The target was a PABS domain-containing protein from Protostomia.

Target sequence: MDSLQKGWFSEAADDFPDQAFSLKVKEVLFDKKSAYQHVLVFQSESYGRVLVLDGRIQLTERDEPFYQEMISFLPLNVHPSPRRVLIIGGGDGGVAREVARHSCVEHVDLVDIDEVVLEASKQFLPFTASGLSHPKVTVHVEDGFQFLKKARTQKYDVVITDSTDPGGTFT

Starting nanobody, numbered sequentially along its chain: DVQLVESGGGVVQPGGSLRLSCVASGYTSSLAIMGWYRQAPGKEREKVAHIDNNGVTTYADSAKGRFTISRDESKNTVYLQMNSLRPEDTAAYYCRAWAFLLKKSYWGQGTLVTVSS

A model of the two together, with the target as the first chain:
Amino acid sequence: MDSLQKGWFSEAADDFPDQAFSLKVKEVLFDKKSAYQHVLVFQSESYGRVLVLDGRIQLTERDEPFYQEMISFLPLNVHPSPRRVLIIGGGDGGVAREVARHSCVEHVDLVDIDEVVLEASKQFLPFTASGLSHPKVTVHVEDGFQFLKKARTQKYDVVITDSTDPGGTFT
Amino acid sequence: DVQLVESGGGVVQPGGSLRLSCVASGYTSSLAIMGWYRQAPGKEREKVAHIDNNGVTTYADSAKGRFTISRDESKNTVYLQMNSLRPEDTAAYYCRAWAFLLKKSYWGQGTLVTVSS
């Protein structure tokens, strides 16, 4: 999928077959194909920095705080005392950043299969990647399904699957 | 999540005008594409107009030259100005929006437009 043309990035809107979401690109900051997906970070004209996986936007600097709060807030607030949290995916660190802010949370395991996402995020997305370095957070580079199988005896109060789907057959 | 609420429908004579409004609430900052669809009795729901995050509009052939889609400054409200209405424009009109981070589209409940003398 070639979503980067003539200084614009475009993503097809799933249910709008004749429409695309387009952002003006100021600068490509990171562009690498990992073993799992194409990882792109660019500076946009009006949305700040943007993370793209396999041609699908995963976050923008402008809009990520609301998204990360939304997907972390509901499961954390439903649990009466969420101390141990597992995040599957979310290698940009945004969900981990939000989860670590919760006073009841003592430990977060973040599992992402793609170390290139972690690398790109640490280098170019400091506003989310701060979550990866938080003292409460342990980052694991491995398959989330295999991690869950090995962690069967560990009790997590909350499990969050970040829907930042890599957009490929690896998930 | 996202909720879309339409208003402005009603009964109007042929040649008349109506302005539909759709107010979005909830997770609205990521609404990249918004639009209007319509469904006449016994027919499939069809596109009327779309507007994207850059203000670029597209229209169904049946709407071109008569209908205008627009967004307000907050981008939480989308409008459809319908001029020169015809009996065949009679339908339920639905607001639709696509959220680029959630990768989901949403429908409003619809507002009825009846064009008859």

All structures and binding outcomes here were predicted by computer, and none was measured.

## Candidate 1: L101G

The CDR3 substitution L101G underperformed the starting design by a wide margin in silico. Leucine had rested against target L59, D63 and Y67, whereas with glycine the complex could not be modelled with confidence. Removing the side chain probably cost both hydrophobic contact and loop rigidity.

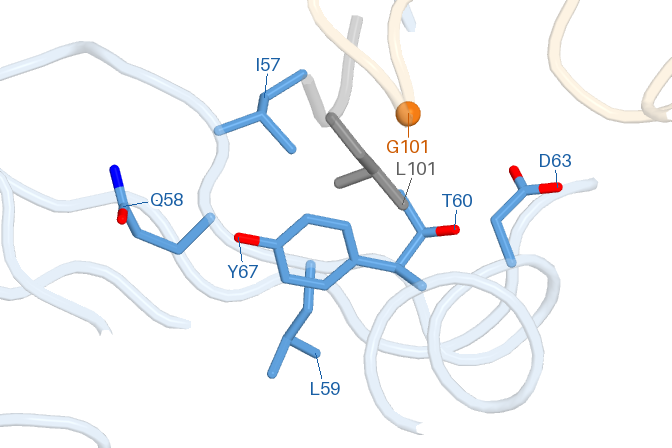
L101G near target L59, D63 and Y67, with the old side chain in gray, the new one in orange and target residues in blue. In every panel, a dashed line is a polar contact in that particular model; the text goes by what most predictions agree on, which may be fewer bonds.

## Candidate 2: L101Y

L101Y was expected to hurt binding. Tyrosine kept leucine's partners and also reached target Q58 and E64, but binder L102 lost target Y67, and binder Y27 lost target M70. The ring may have displaced its neighbors, suggesting that this site suited a medium-sized hydrophobic side chain.

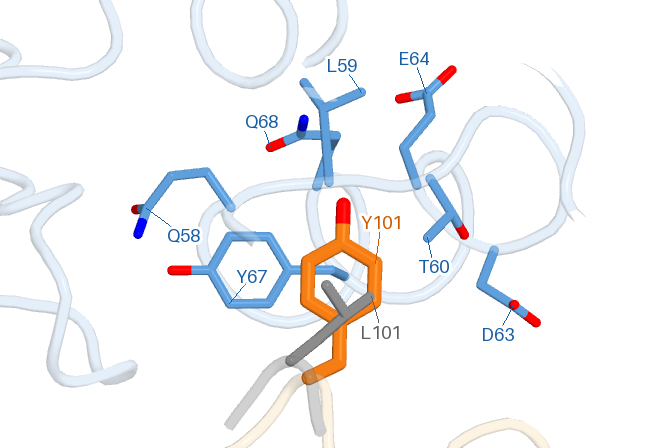
L101Y among target Q58, L59, D63, E64 and Y67.

## Candidate 3: F100D

F100D, also in CDR3, was expected to hurt binding severely. Phenylalanine had occupied a pocket formed by target F21, Y47, I57, T60 and D63, and the aspartate variant yielded no reliable binding arrangement. A short, charged group was probably ill suited to these largely nonpolar walls, especially beside an acidic residue.

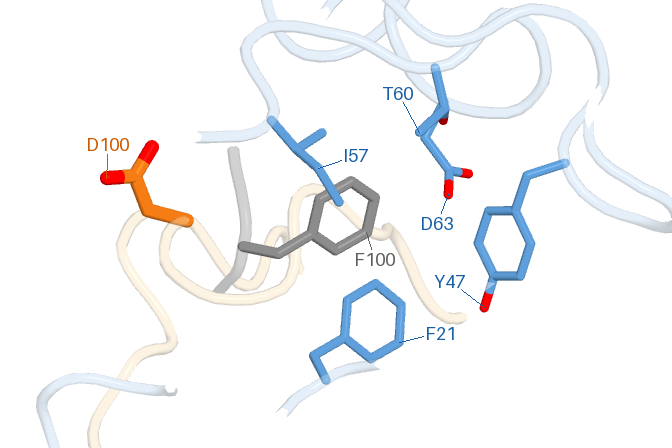
F100D with target F21, Y47, I57, T60 and D63.

## Candidate 4: A97Y

With A97Y in CDR3, the candidate underperformed in silico. Alanine had only grazed target F16, and tyrosine found no lasting partner. Binder S30 gained hydrogen bonds to target R62 and D63, but binder A32 left target F21, and framework K47 lost its salt bridge to target D18. The added bulk seemed to disturb the interface indirectly.

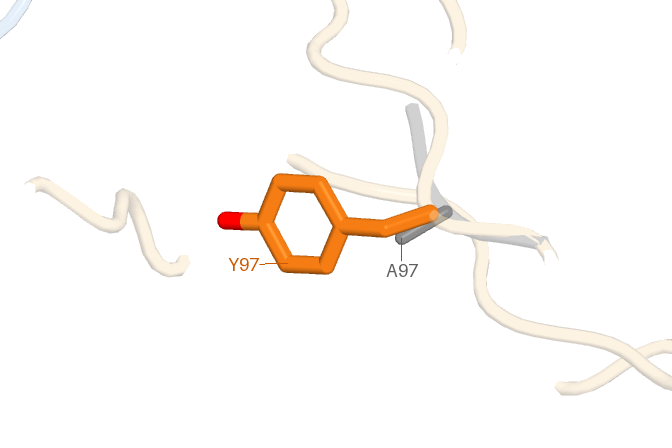
A97Y, with the old binder laid onto the new pose and no target residue close enough to draw.

## Candidate 5: F100Y

F100Y outperformed the starting design in silico. Tyrosine retained all of phenylalanine's packing and added hydrogen bonds to target T60 and D63, although binder S29 gave up its own bond to D63. The hydroxyl apparently satisfied the pocket's polar edge while the ring still filled its interior. This candidate became the parent.

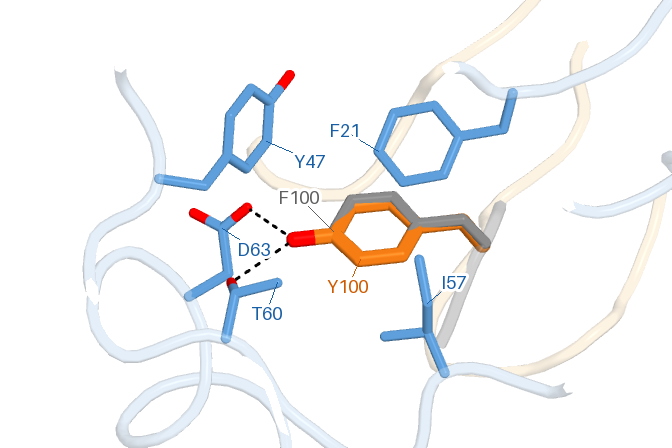
F100Y amid target F21, Y47, I57, T60 and D63.

## Candidate 6: W98Y

The CDR3 substitution W98Y was expected to help binding. Tryptophan had lain against target A13, F16 and F21. Tyrosine exchanged F21 for contact with target D14, including a hydrogen bond to its backbone. Binder S105 gained target F16, while binder R96 lost its salt bridge to target D15. The smaller, hydroxyl-bearing ring may have fitted this target loop more closely. The new parent carried both F100Y and W98Y.

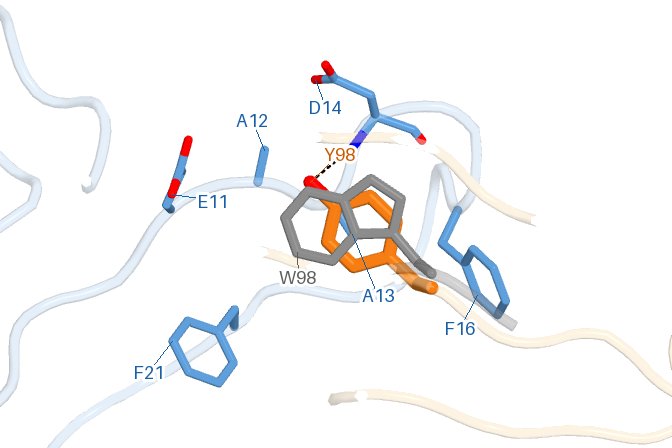
W98Y beside target A13, D14, F16 and F21.

## Candidate 7: R96Q

R96Q, at the base of CDR3, underperformed the parent in silico. Glutamine preserved the contact with target F16 but not arginine's hydrogen bond to the backbone of target D15. Arginine's reach and positive charge probably served this acidic loop better.

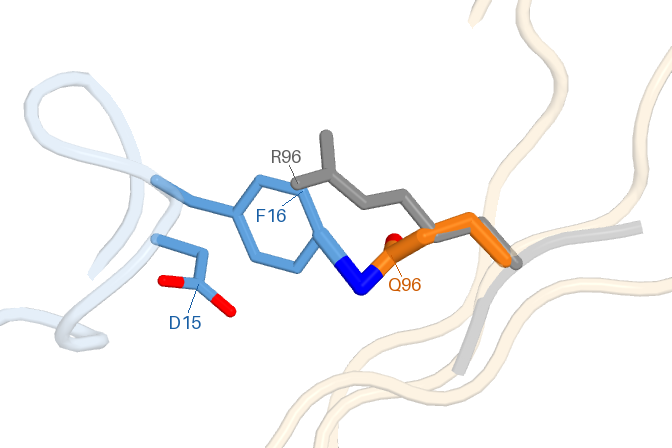
R96Q next to target D15 and F16.

## Candidate 8: H50M

In CDR2, H50M was expected to hurt binding greatly. Histidine had sat against target F16 and Q19, but the nanobody shifted and methionine lay against target F66 and M70 instead. Binder N53 lost its hydrogen bond to the backbone of target S22, N54 left target W8, and Y100 no longer packed against target D63. The compact, polar ring may have helped hold the original orientation.

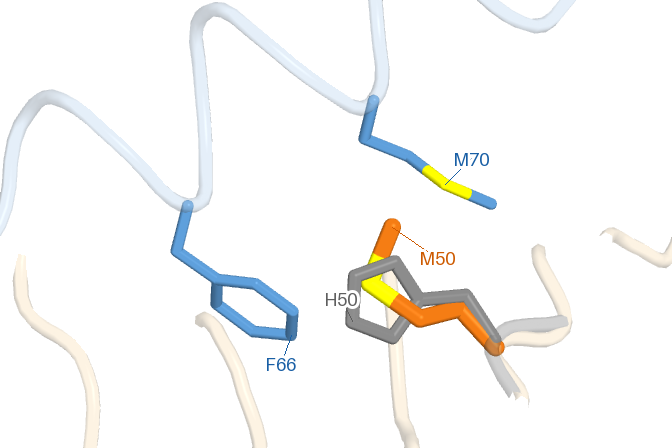
H50M near target F66 and M70, with the old binder laid onto the new pose.

## Candidate 9: T28L

The candidate with T28L in CDR1 heavily underperformed in silico. Threonine had just brushed target F66, and leucine made no persistent contact. As the nanobody moved, its Y27 left target Y67 and M70, and CDR1 formed a different set of hydrogen bonds with target R62 and D63. A change in loop shape was plausible, though the contacts did not establish the cause.

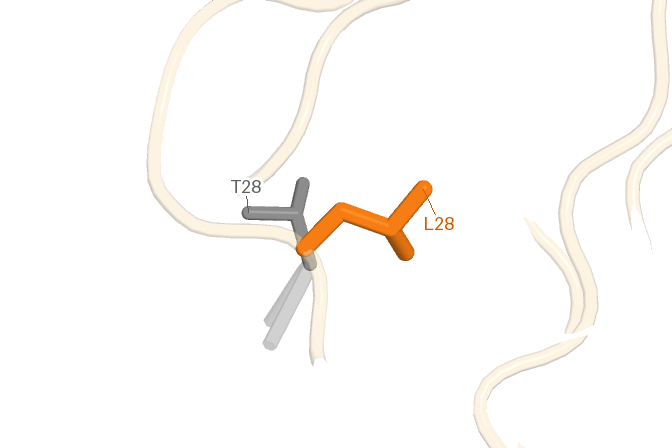
T28L, with no target residue near enough to be shown.

## Candidate 10: S105D

S105D in CDR3 was expected to hurt binding. Serine had hydrogen-bonded to target D15 and nestled against both D15 and F16. Aspartate lost these interactions and placed a negative charge near D15, so repulsion was a likely contributor. Binder K103 also came close to the similarly charged target R56.

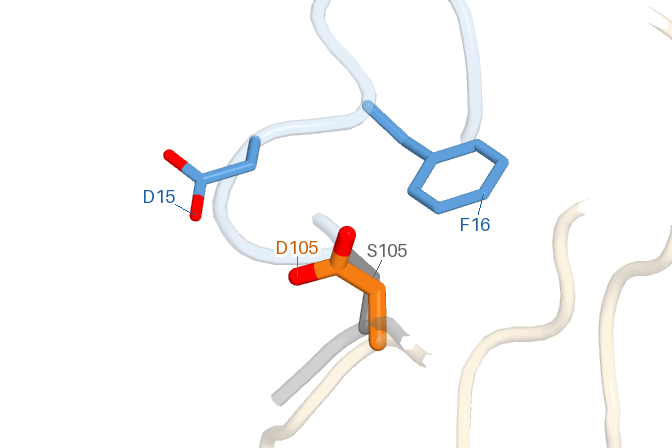
S105D alongside target D15 and F16.

## Candidate 11: Y100I

Y100I underperformed the parent in silico. Isoleucine still touched target F21, Y47 and I57, but lost both packing and hydrogen bonds with T60 and D63. Binder N53 also left target F21. Taken with the phenylalanine and aspartate variants, this suggested that nonpolar contact supplied only part of the fit, with tyrosine's length and hydroxyl completing it.

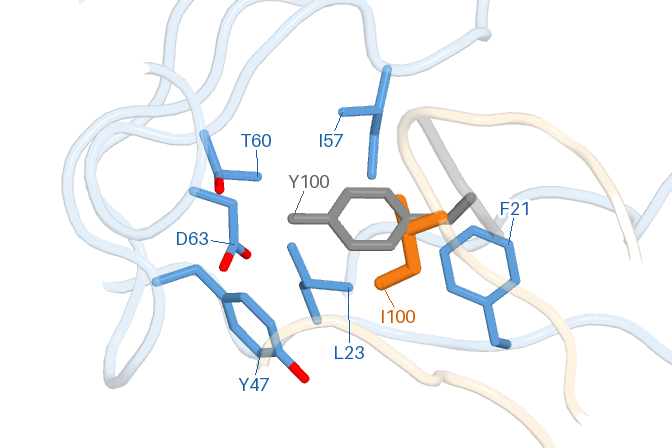
Y100I with target F21, Y47, I57, T60 and D63.

## Candidate 12: Y27G

Y27G in CDR1 performed about as well as the parent in silico. Tyrosine had covered the helical target residues F66, Y67 and M70, whereas glycine merely skimmed F66. That extensive contact apparently contributed little net benefit, so its loss in earlier candidates was unlikely to explain their outcomes alone. The parent kept Y27.

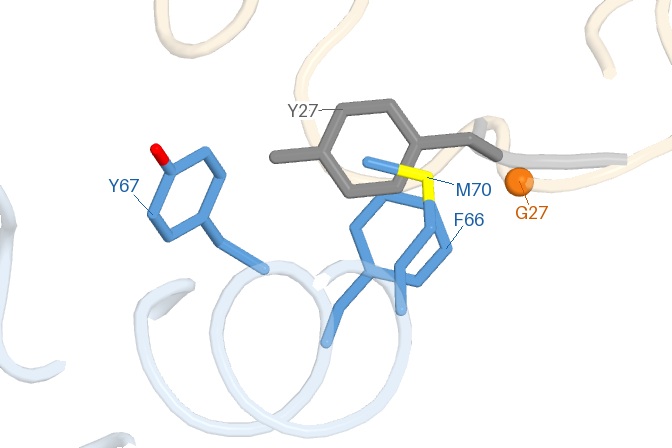
Y27G facing target F66, Y67 and M70.

## Candidate 13: Y98R

Y98R was expected to hurt binding. Arginine maintained contact with target A13 and F16 and formed a salt bridge to D15, but gave up the packing and backbone hydrogen bond at D14. An exposed charge pair, weakened by water, may not have compensated for a rigid ring with a well-placed hydroxyl.

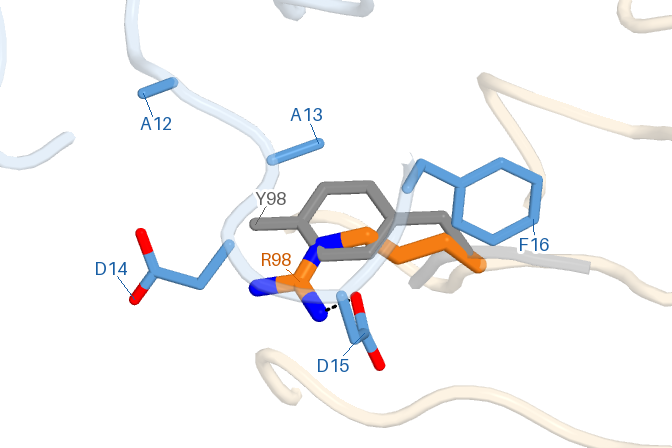
Y98R by target A13, D14, D15 and F16.

## Candidate 14: A97L

A97L fell far short, underperforming the parent in silico. Like tyrosine before it, leucine replaced alanine's slight contact with target F16 with no stable interaction. CDR1 contacts rearranged: binder S29 lost its backbone hydrogen bond to target R62 and engaged D63 and F66 instead. Both results suggested limited room at position 97, although size alone did not explain the severity with leucine.

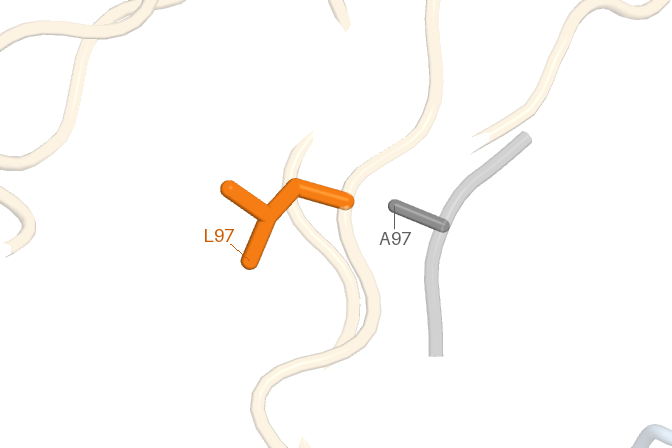
A97L, with no target residue within drawing distance.

## Candidate 15: M34A

With M34A in CDR1, the candidate outperformed the parent in silico. Methionine had made no consistent target contact, and alanine only lightly touched target F16. Nearby, binder I33 gained target F21 and R96 recovered its salt bridge to target D15, while S105 lost target F16. The benefit was probably indirect, with the smaller side chain letting neighboring residues settle differently. M34A was retained.

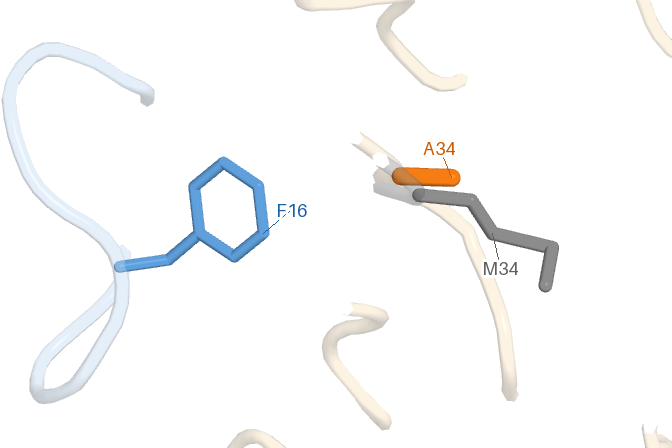
M34A near target F16.

## The resulting design

The best design combined F100Y, W98Y and M34A. It far outperformed the starting nanobody in silico, and its interface was modelled with confidence.

Final sequence: DVQLVESGGGVVQPGGSLRLSCVASGYTSSLAIAGWYRQAPGKEREKVAHIDNNGVTTYADSAKGRFTISRDESKNTVYLQMNSLRPEDTAAYYCRAYAYLLKKSYWGQGTLVTVSS

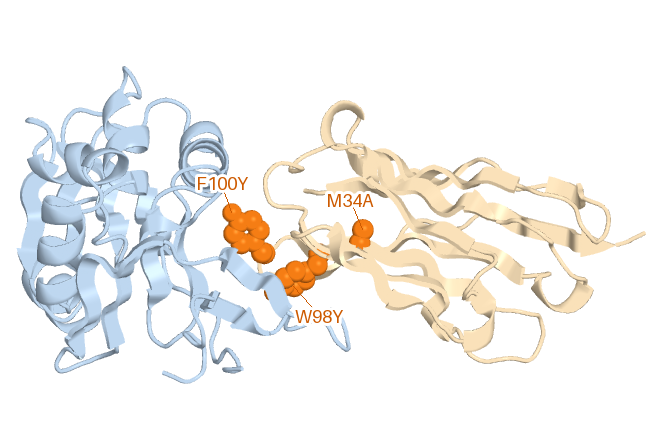
The whole final complex, with the target in pale blue, the binder in pale orange and side chains that differ from the start as orange spheres.

## What the predictions favored

The predictions favored an interface carried mainly by CDR3. Binder position 100 called for an aromatic ring against target F21, Y47 and I57, preferably with a hydroxyl for T60 and D63. At position 101, leucine against target D63 and Y67 was preferred to either glycine or tyrosine.

The target loop from A13 to F16 was best matched by tyrosine at binder position 98, arginine at 96 and a small, neutral hydrogen-bonding residue at 105. In CDR2, histidine at 50 was favored against target F16 and Q19. Binder N53 and N54, which bonded to the backbone of target S22, and K103, which paired with target E11, also contributed contacts but were never varied.

Alanine was favored at binder positions 34 and 97, while the ring at 27 appeared dispensable. The predictions argued against acidic residues at 100 or 105, methionine at 50, and added bulk at 28 or 97, where even side chains with almost no target contact could unsettle the interface.